# Side-chain substitutions in a minibinder against YqfC

The target is sporulation protein YqfC from Paenibacillus.

Target sequence: MSRIARKLRQWSVNWFDLPQDMITDMPRLVMTGNRKLVVENHQGILHFSDQHMRLALAAGQLEVYGTDLTIRAIYTEEICIEGVINDIKYHGTGGTS

Starting binder sequence: SMSPLEKAKKILKEMKKLLKEIKKVFEKFKKDPKSGKEEILELFVDFFNKSGKVINDPDEEVRKEAKKLFDEARKIYNEVLKLQ

Co-folded model of the target and the binder:
Amino acid sequence: MSRIARKLRQWSVNWFDLPQDMITDMPRLVMTGNRKLVVENHQGILHFSDQHMRLALAAGQLEVYGTDLTIRAIYTEEICIEGVINDIKYHGTGGTS
Amino acid sequence: SMSPLEKAKKILKEMKKLLKEIKKVFEKFKKDPKSGKEEILELFVDFFNKSGKVINDPDEEVRKEAKKLFDEARKIYNEVLKLQ
């Protein structure tokens, strides 16, 4: 096995084992029951209705489905949603960064 | 009571007023990002909640206008998130 091929394998492992400071940009979801969701470290809003929210993330998108969805508060890179939350879909791309 | 269409048009009018205020506060925010951030974020809460009530309205002209206003607001909101 060539030195280049071994280096490429090591590079792949390093990308999947990223350092902690790169992980601090990861979205965090804090859910209280099925009635409250706080999304931290999102990168913007793409869509919002009383039944559906879509947020941009660093490596994908987040969808929230429910009924009577209301934004309770927005803070720096945090959004707090209340309502009846029925489904949460994380559309990760894995290799998009 | 007001018809569903009249309610939707009232919400659109309120969204337009909020968007004007958002744009006004955004100009102040760009000059001094530490000042006014909480104010503009509260305006966005009100705007997005109103937008969420009409974005899927059965009336096509309501949906079209709501989408236009929403897109204007979300672009400003996304810029606010990037400013420090």

All structures and binding outcomes described here are computed predictions, and none comes from an experiment.

## The end of helix 3 and the face of helix 2

The first design carries L81K, in helix 3 of the binder, and its predicted binding drops relative to the starting sequence. Leu81 only grazes target His42, Gln43 and Gly44. With lysine, the binder adopts a different pose, in which Lys81 lies against target Asp50 and Asp68, forming a salt bridge and a backbone hydrogen bond with the latter. These attractive contacts belong to another arrangement of the complex, which appears to be a poorer one overall. The starting design remains the running best.

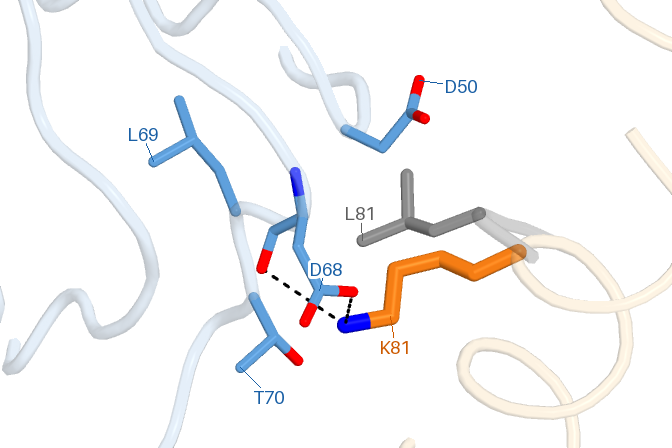
L81K with the old binder laid onto the new pose, showing the old side chain in gray, the new one in orange and target Asp50, Asp68, Leu69 and Thr70 in blue. Each close-up shows one of several predicted models, with close polar atoms joined by dashes; the description keeps to bonds found in a majority of the models.

With F44I, in helix 2, the binder is expected to bind the target much as before. Phenylalanine and isoleucine both make only marginal contact with target Ile74, while binder Asn49 gains a contact with target Thr70. The aromatic ring seems to contribute little that a smaller hydrophobic group cannot supply. The substitution is not kept.

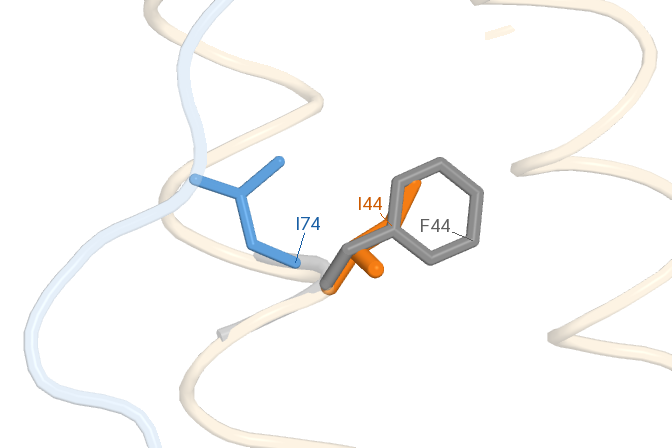
F44I beside target Ile74.

The binding prediction for L41I, a turn earlier in helix 2, is a loss. Leu41 packs against target Ile74 and Tyr75, whereas isoleucine retains only Ile74. The two side chains are isomers, but isoleucine branches closer to the backbone, which probably places its bulk less well for this surface. A new hydrogen bond from binder Lys37 to target Thr76 does not compensate, and Leu41 stays.

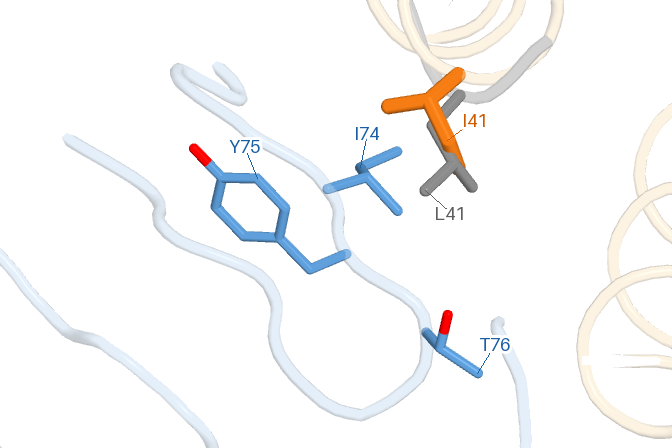
L41I with target Ile74, Tyr75 and Thr76.

With L81H, back in helix 3, predicted binding holds about steady. In place of leucine's light contact, histidine rests against target His42, Gln43 and Glu77 and hydrogen-bonds to the backbone of His42. A polar ring is compatible with this polar patch, but the new bond may do little more than replace bonds to water. The running best is unchanged.

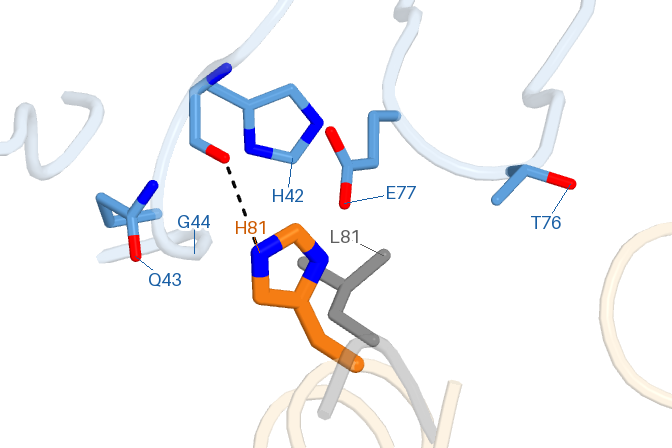
L81H with target His42, Gln43, Gly44, Thr76 and Glu77.

Given L81R at the same position, modelled binding falls. Arginine engages the target far more than leucine does, lying along His42 and Gln43, hydrogen-bonding to both backbones and forming a salt bridge with Glu77. Binder Lys37 again bonds to target Thr76. The contacts alone do not explain the decline. Since lysine also fares poorly and histidine is tolerated, the cost may lie in immobilizing and desolvating a long, positively charged side chain. Leu81 is retained.

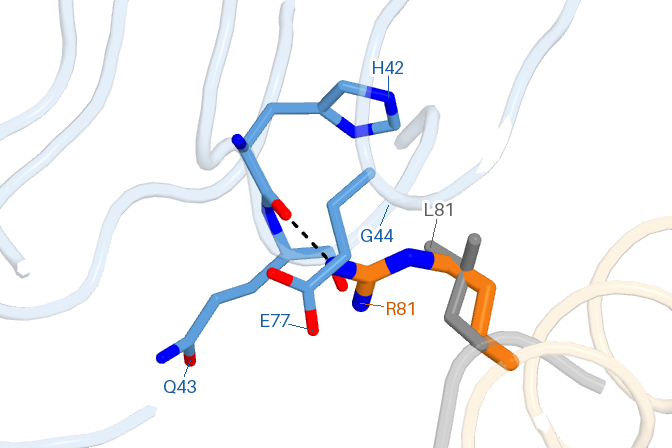
L81R with target His42, Gln43, Gly44 and Glu77.

## The hydrophobic patch and the strand around His47

With F48L, in helix 2, the binder is expected to bind the target far less avidly. Phe48 sits against target Ile45, Ile71 and Ile74, strand residues that together form a hydrophobic patch. The leucine variant yields no reliable binding pose, so its contacts cannot be described. Leucine is also nonpolar, which suggests that the size and flat shape of the ring are what this patch requires. Phe48 stays.

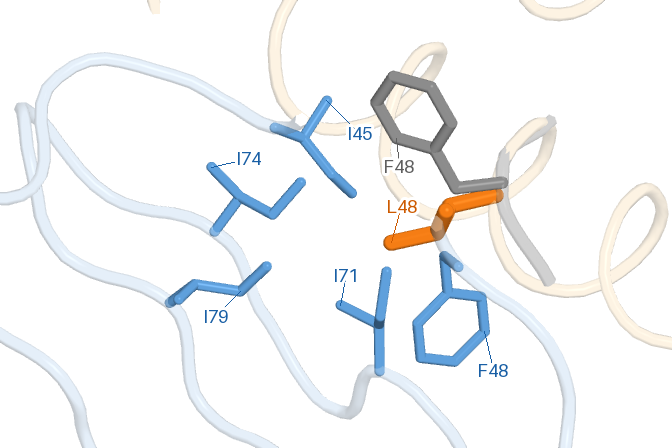
F48L with the variant laid onto the earlier design's pose, near target Ile45, Phe48, Ile71, Ile74 and Ile79.

For N56Y, in the loop between helices 2 and 3, the computed result is essentially no change. Asn56 just brushes target Ser49, while tyrosine lies against His47 and Ser49 and hydrogen-bonds to His47. The larger side chain reaches more of the target, but contacts from this loop position may be too exposed to add much. The substitution is not carried forward.

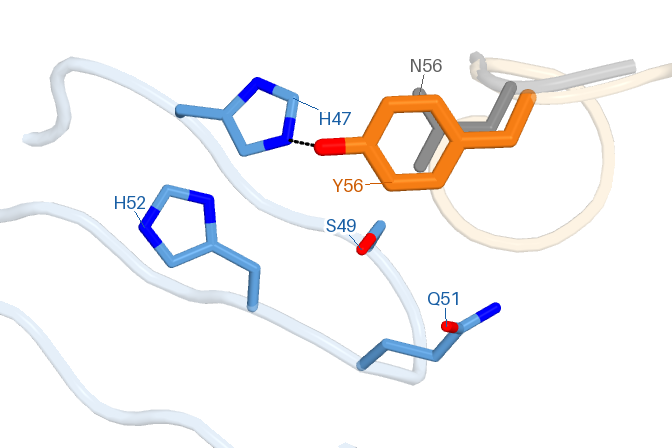
N56Y with target His47, Ser49, Gln51 and His52.

With L41Q, in helix 2, predicted binding weakens sharply. Where leucine covers target Ile74 and Tyr75, the glutamine variant has no dependable pose at all. A polar amide is a poor partner for these largely nonpolar side chains. Taken with the milder loss for isoleucine, this suggests that position 41 needs hydrophobic character first and the right shape second. The running best keeps its leucine.

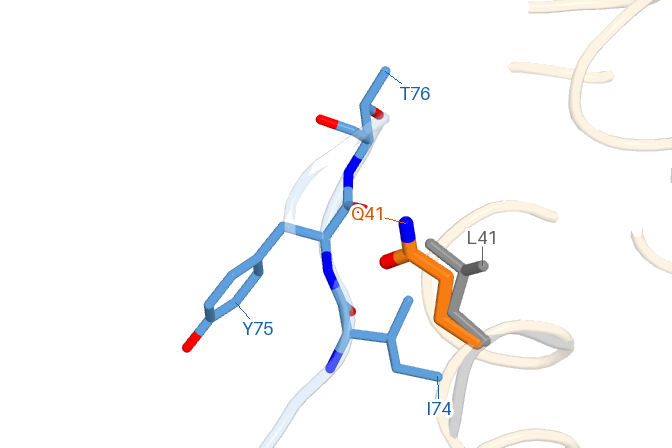
L41Q with the variant laid onto the earlier design's pose, near target Ile74, Tyr75 and Thr76.

Given F70L, in helix 3, computed binding declines. Phe70 packs against target Leu46 and His47, but leucine holds no persistent contact with the target. The shorter side chain apparently cannot span the gap to this strand, and it offers no aromatic face to the histidine. Phe70 is retained.

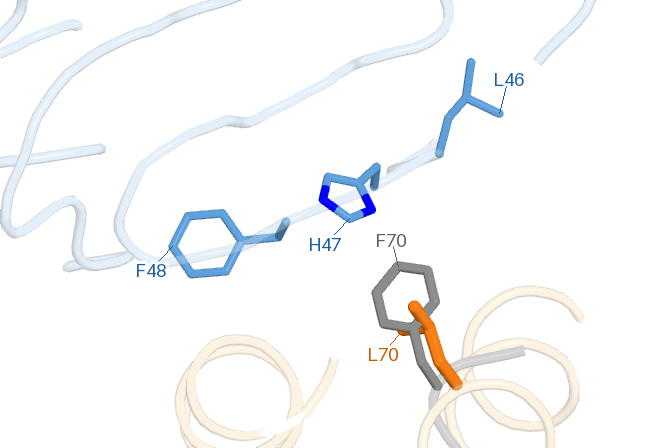
F70L with target Leu46, His47 and Phe48.

With Y77I, also in helix 3, the binder is predicted to bind much less tightly. Tyr77 hydrogen-bonds to target His42 and packs against His42, Ile45 and Ile74, whereas isoleucine reaches only Ile74. New contacts from binder Lys37 and Leu81 to target Thr76, and from binder Asn49 to target Thr70, do not make up the difference. Tyrosine probably suits this site because it joins the hydrophobic patch to a polar neighbor, although the substitution removes ring and hydroxyl together and cannot separate their roles. The starting design is still the running best.

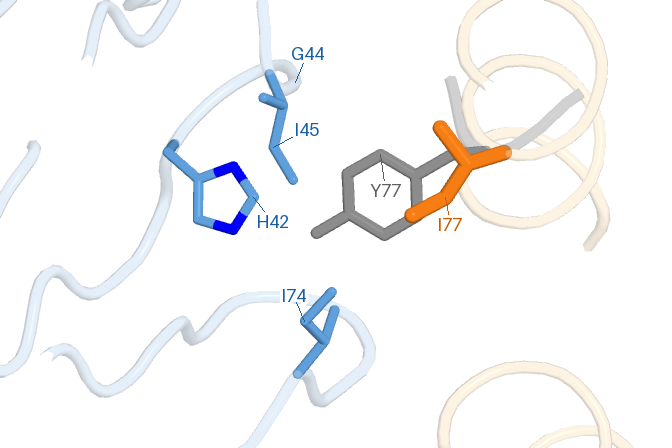
Y77I with target His42, Gly44, Ile45 and Ile74.

## Helix 1 and the loop that follows it

The binding prediction for V25I, in helix 1, is a gain. Neither valine nor isoleucine makes lasting contact with the target, so the interface contacts do not account for the result. The added methyl group may improve packing within the binder and steady the helices that meet the target, but this is only an inference. The V25I design becomes the running best, and the substitution is carried forward.

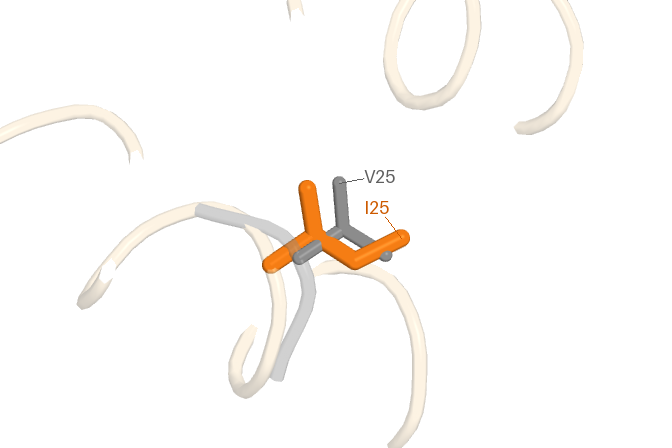
V25I, with no target residue close enough to be drawn.

With S35V, in the loop between helices 1 and 2, modelled binding stays about the same. Serine has no regular contact with the target, and valine acquires none. Exchanging a small polar group for a nonpolar one seems to matter little at this distance from the interface. Ser35 is kept.

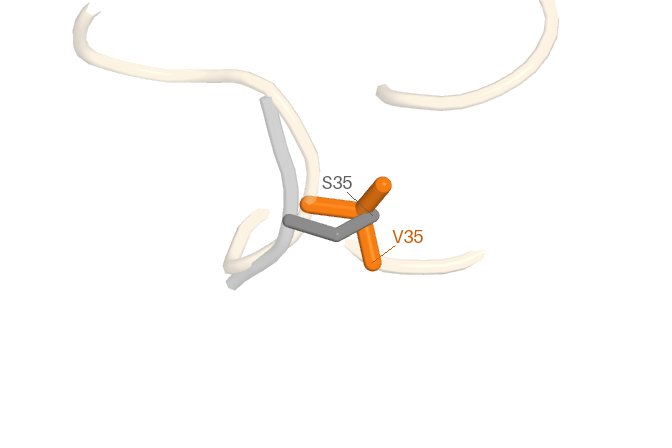
S35V, with no target residue near enough to appear.

## Positions facing Ser49, Tyr75 and Thr76

Given I55L, in the loop after helix 2, predicted binding drops steeply from that of the running best. Ile55 packs against target His47 and Ser49, while leucine merely skims His47 and Phe48. Size and hydrophobicity are nearly unchanged, so shape is the likely cause. Moving the branch away from the backbone may spoil the fit to the strand or alter the loop itself. Ile55 stays.

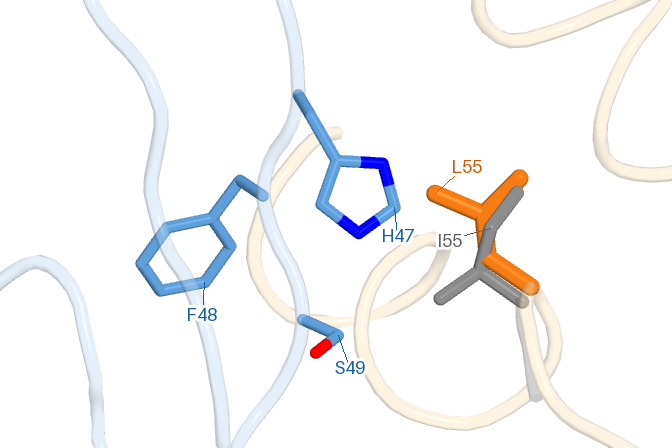
I55L with target His47, Phe48 and Ser49.

With L41I, now made alongside Ile25, the binder is predicted to bind less avidly. In the running best, Leu41 of helix 2 packs against target Tyr75, and isoleucine contacts Ile74 instead. In both backgrounds, therefore, isoleucine fails to engage Tyr75, which supports the idea that leucine's shape is needed to reach that ring. The substitution is again discarded.

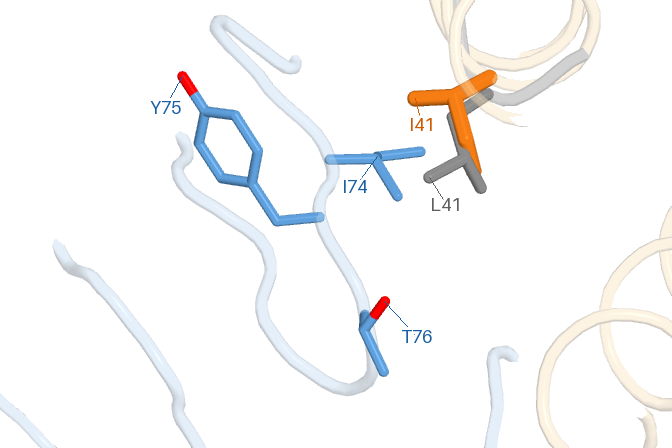
L41I in the Ile25 background, with target Ile74, Tyr75 and Thr76.

For L41Q in the same background, the computed result is a large loss. Leucine's contact with target Tyr75 disappears, and glutamine forms no stable contact in its place. The benefit of Ile25 evidently does not offset a polar group at this nonpolar site. The running best is unchanged.

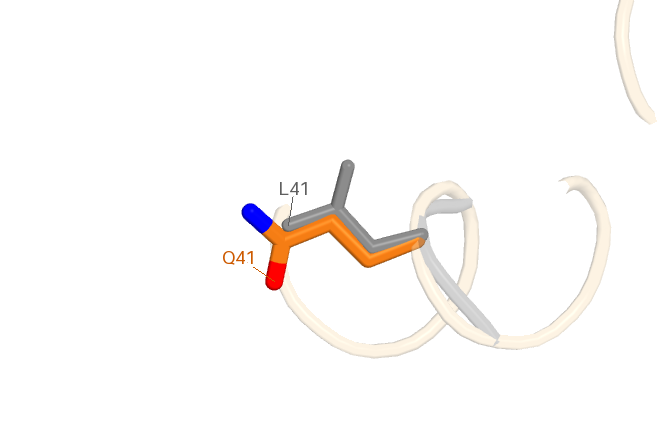
L41Q with the old binder laid onto the new pose, and no target residue close enough to be drawn.

With I55V, in the loop after helix 2, predicted binding holds roughly level. Valine keeps isoleucine's contact with target Ser49 but gives up the one with His47. Both residues branch at the beta carbon, unlike leucine, so branching near the backbone appears to matter more here than length or contact with His47. Ile55 remains in the running best.

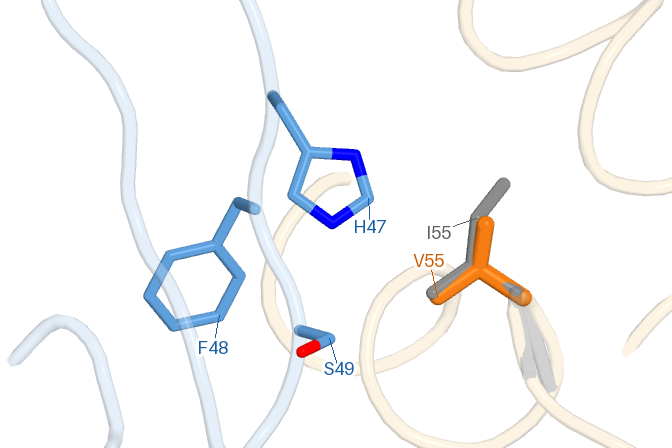
I55V with target His47, Phe48 and Ser49.

Given K37V, near the start of helix 2, predicted binding rises markedly. Lysine and valine each make only slight contact with target Thr76, so the direct contact does not explain the gain. The differences appear elsewhere: relative to the running best, binder Leu41 adds packing against target Thr76, binder Arg74 against target Ile45, and binder Leu81 against target Gln43. Replacing a long, charged side chain with a compact nonpolar one may let the helices settle more closely onto the target. The substitution is kept.

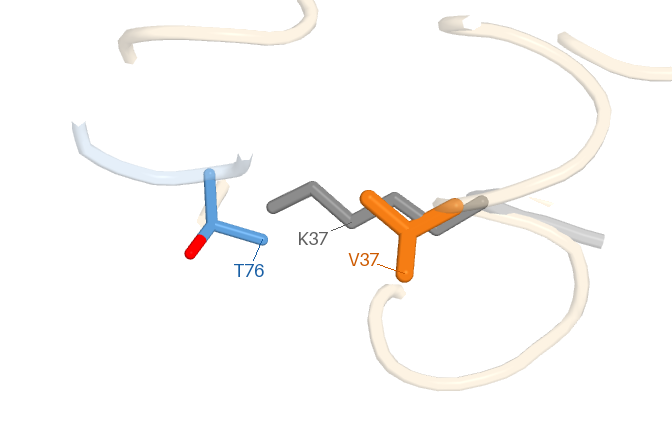
K37V beside target Thr76.

## The resulting interface

The best design overall combines V25I and K37V. It is predicted to bind far better than the starting design, and its interface is modelled with confidence.

Final binder sequence: SMSPLEKAKKILKEMKKLLKEIKKIFEKFKKDPKSGVEEILELFVDFFNKSGKVINDPDEEVRKEAKKLFDEARKIYNEVLKLQ

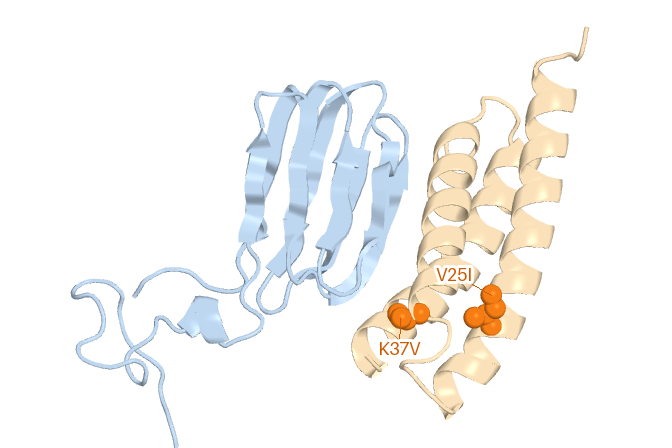
The whole final complex, with the target in pale blue, the binder in pale orange and the side chains that differ from the start as orange spheres.

The predictions favor a binder that covers the target's hydrophobic strand residues with closely matched side chains. Binder position 48 calls for a large aromatic group against target Ile45 and Ile71, position 70 for phenylalanine against Leu46 and His47, and position 77 for tyrosine linking Ile45 and Ile74 to His42. Position 41 favors leucine against target Ile74, Tyr75 and Thr76, and position 55 a beta-branched isoleucine or valine beside Ser49. Binder Val45 and Arg74 add packing, while Asn49 and Asn78 hydrogen-bond to the backbones of target Ile71 and Ile45, respectively, though none of these binder residues is tested by substitution.

Outside the main contacts, the predictions favor isoleucine at binder position 25 and valine at 37, probably through indirect effects, and they tolerate the changes tried at 35, 44 and 56. They disfavor smaller aliphatic replacements for the aromatics at 48, 70 and 77, glutamine at 41, exchanges between leucine and isoleucine at 41 or 55, and lysine or arginine at 81. On this target, preserving the nonpolar fit does more for predicted binding than adding hydrogen bonds or salt bridges at its edge.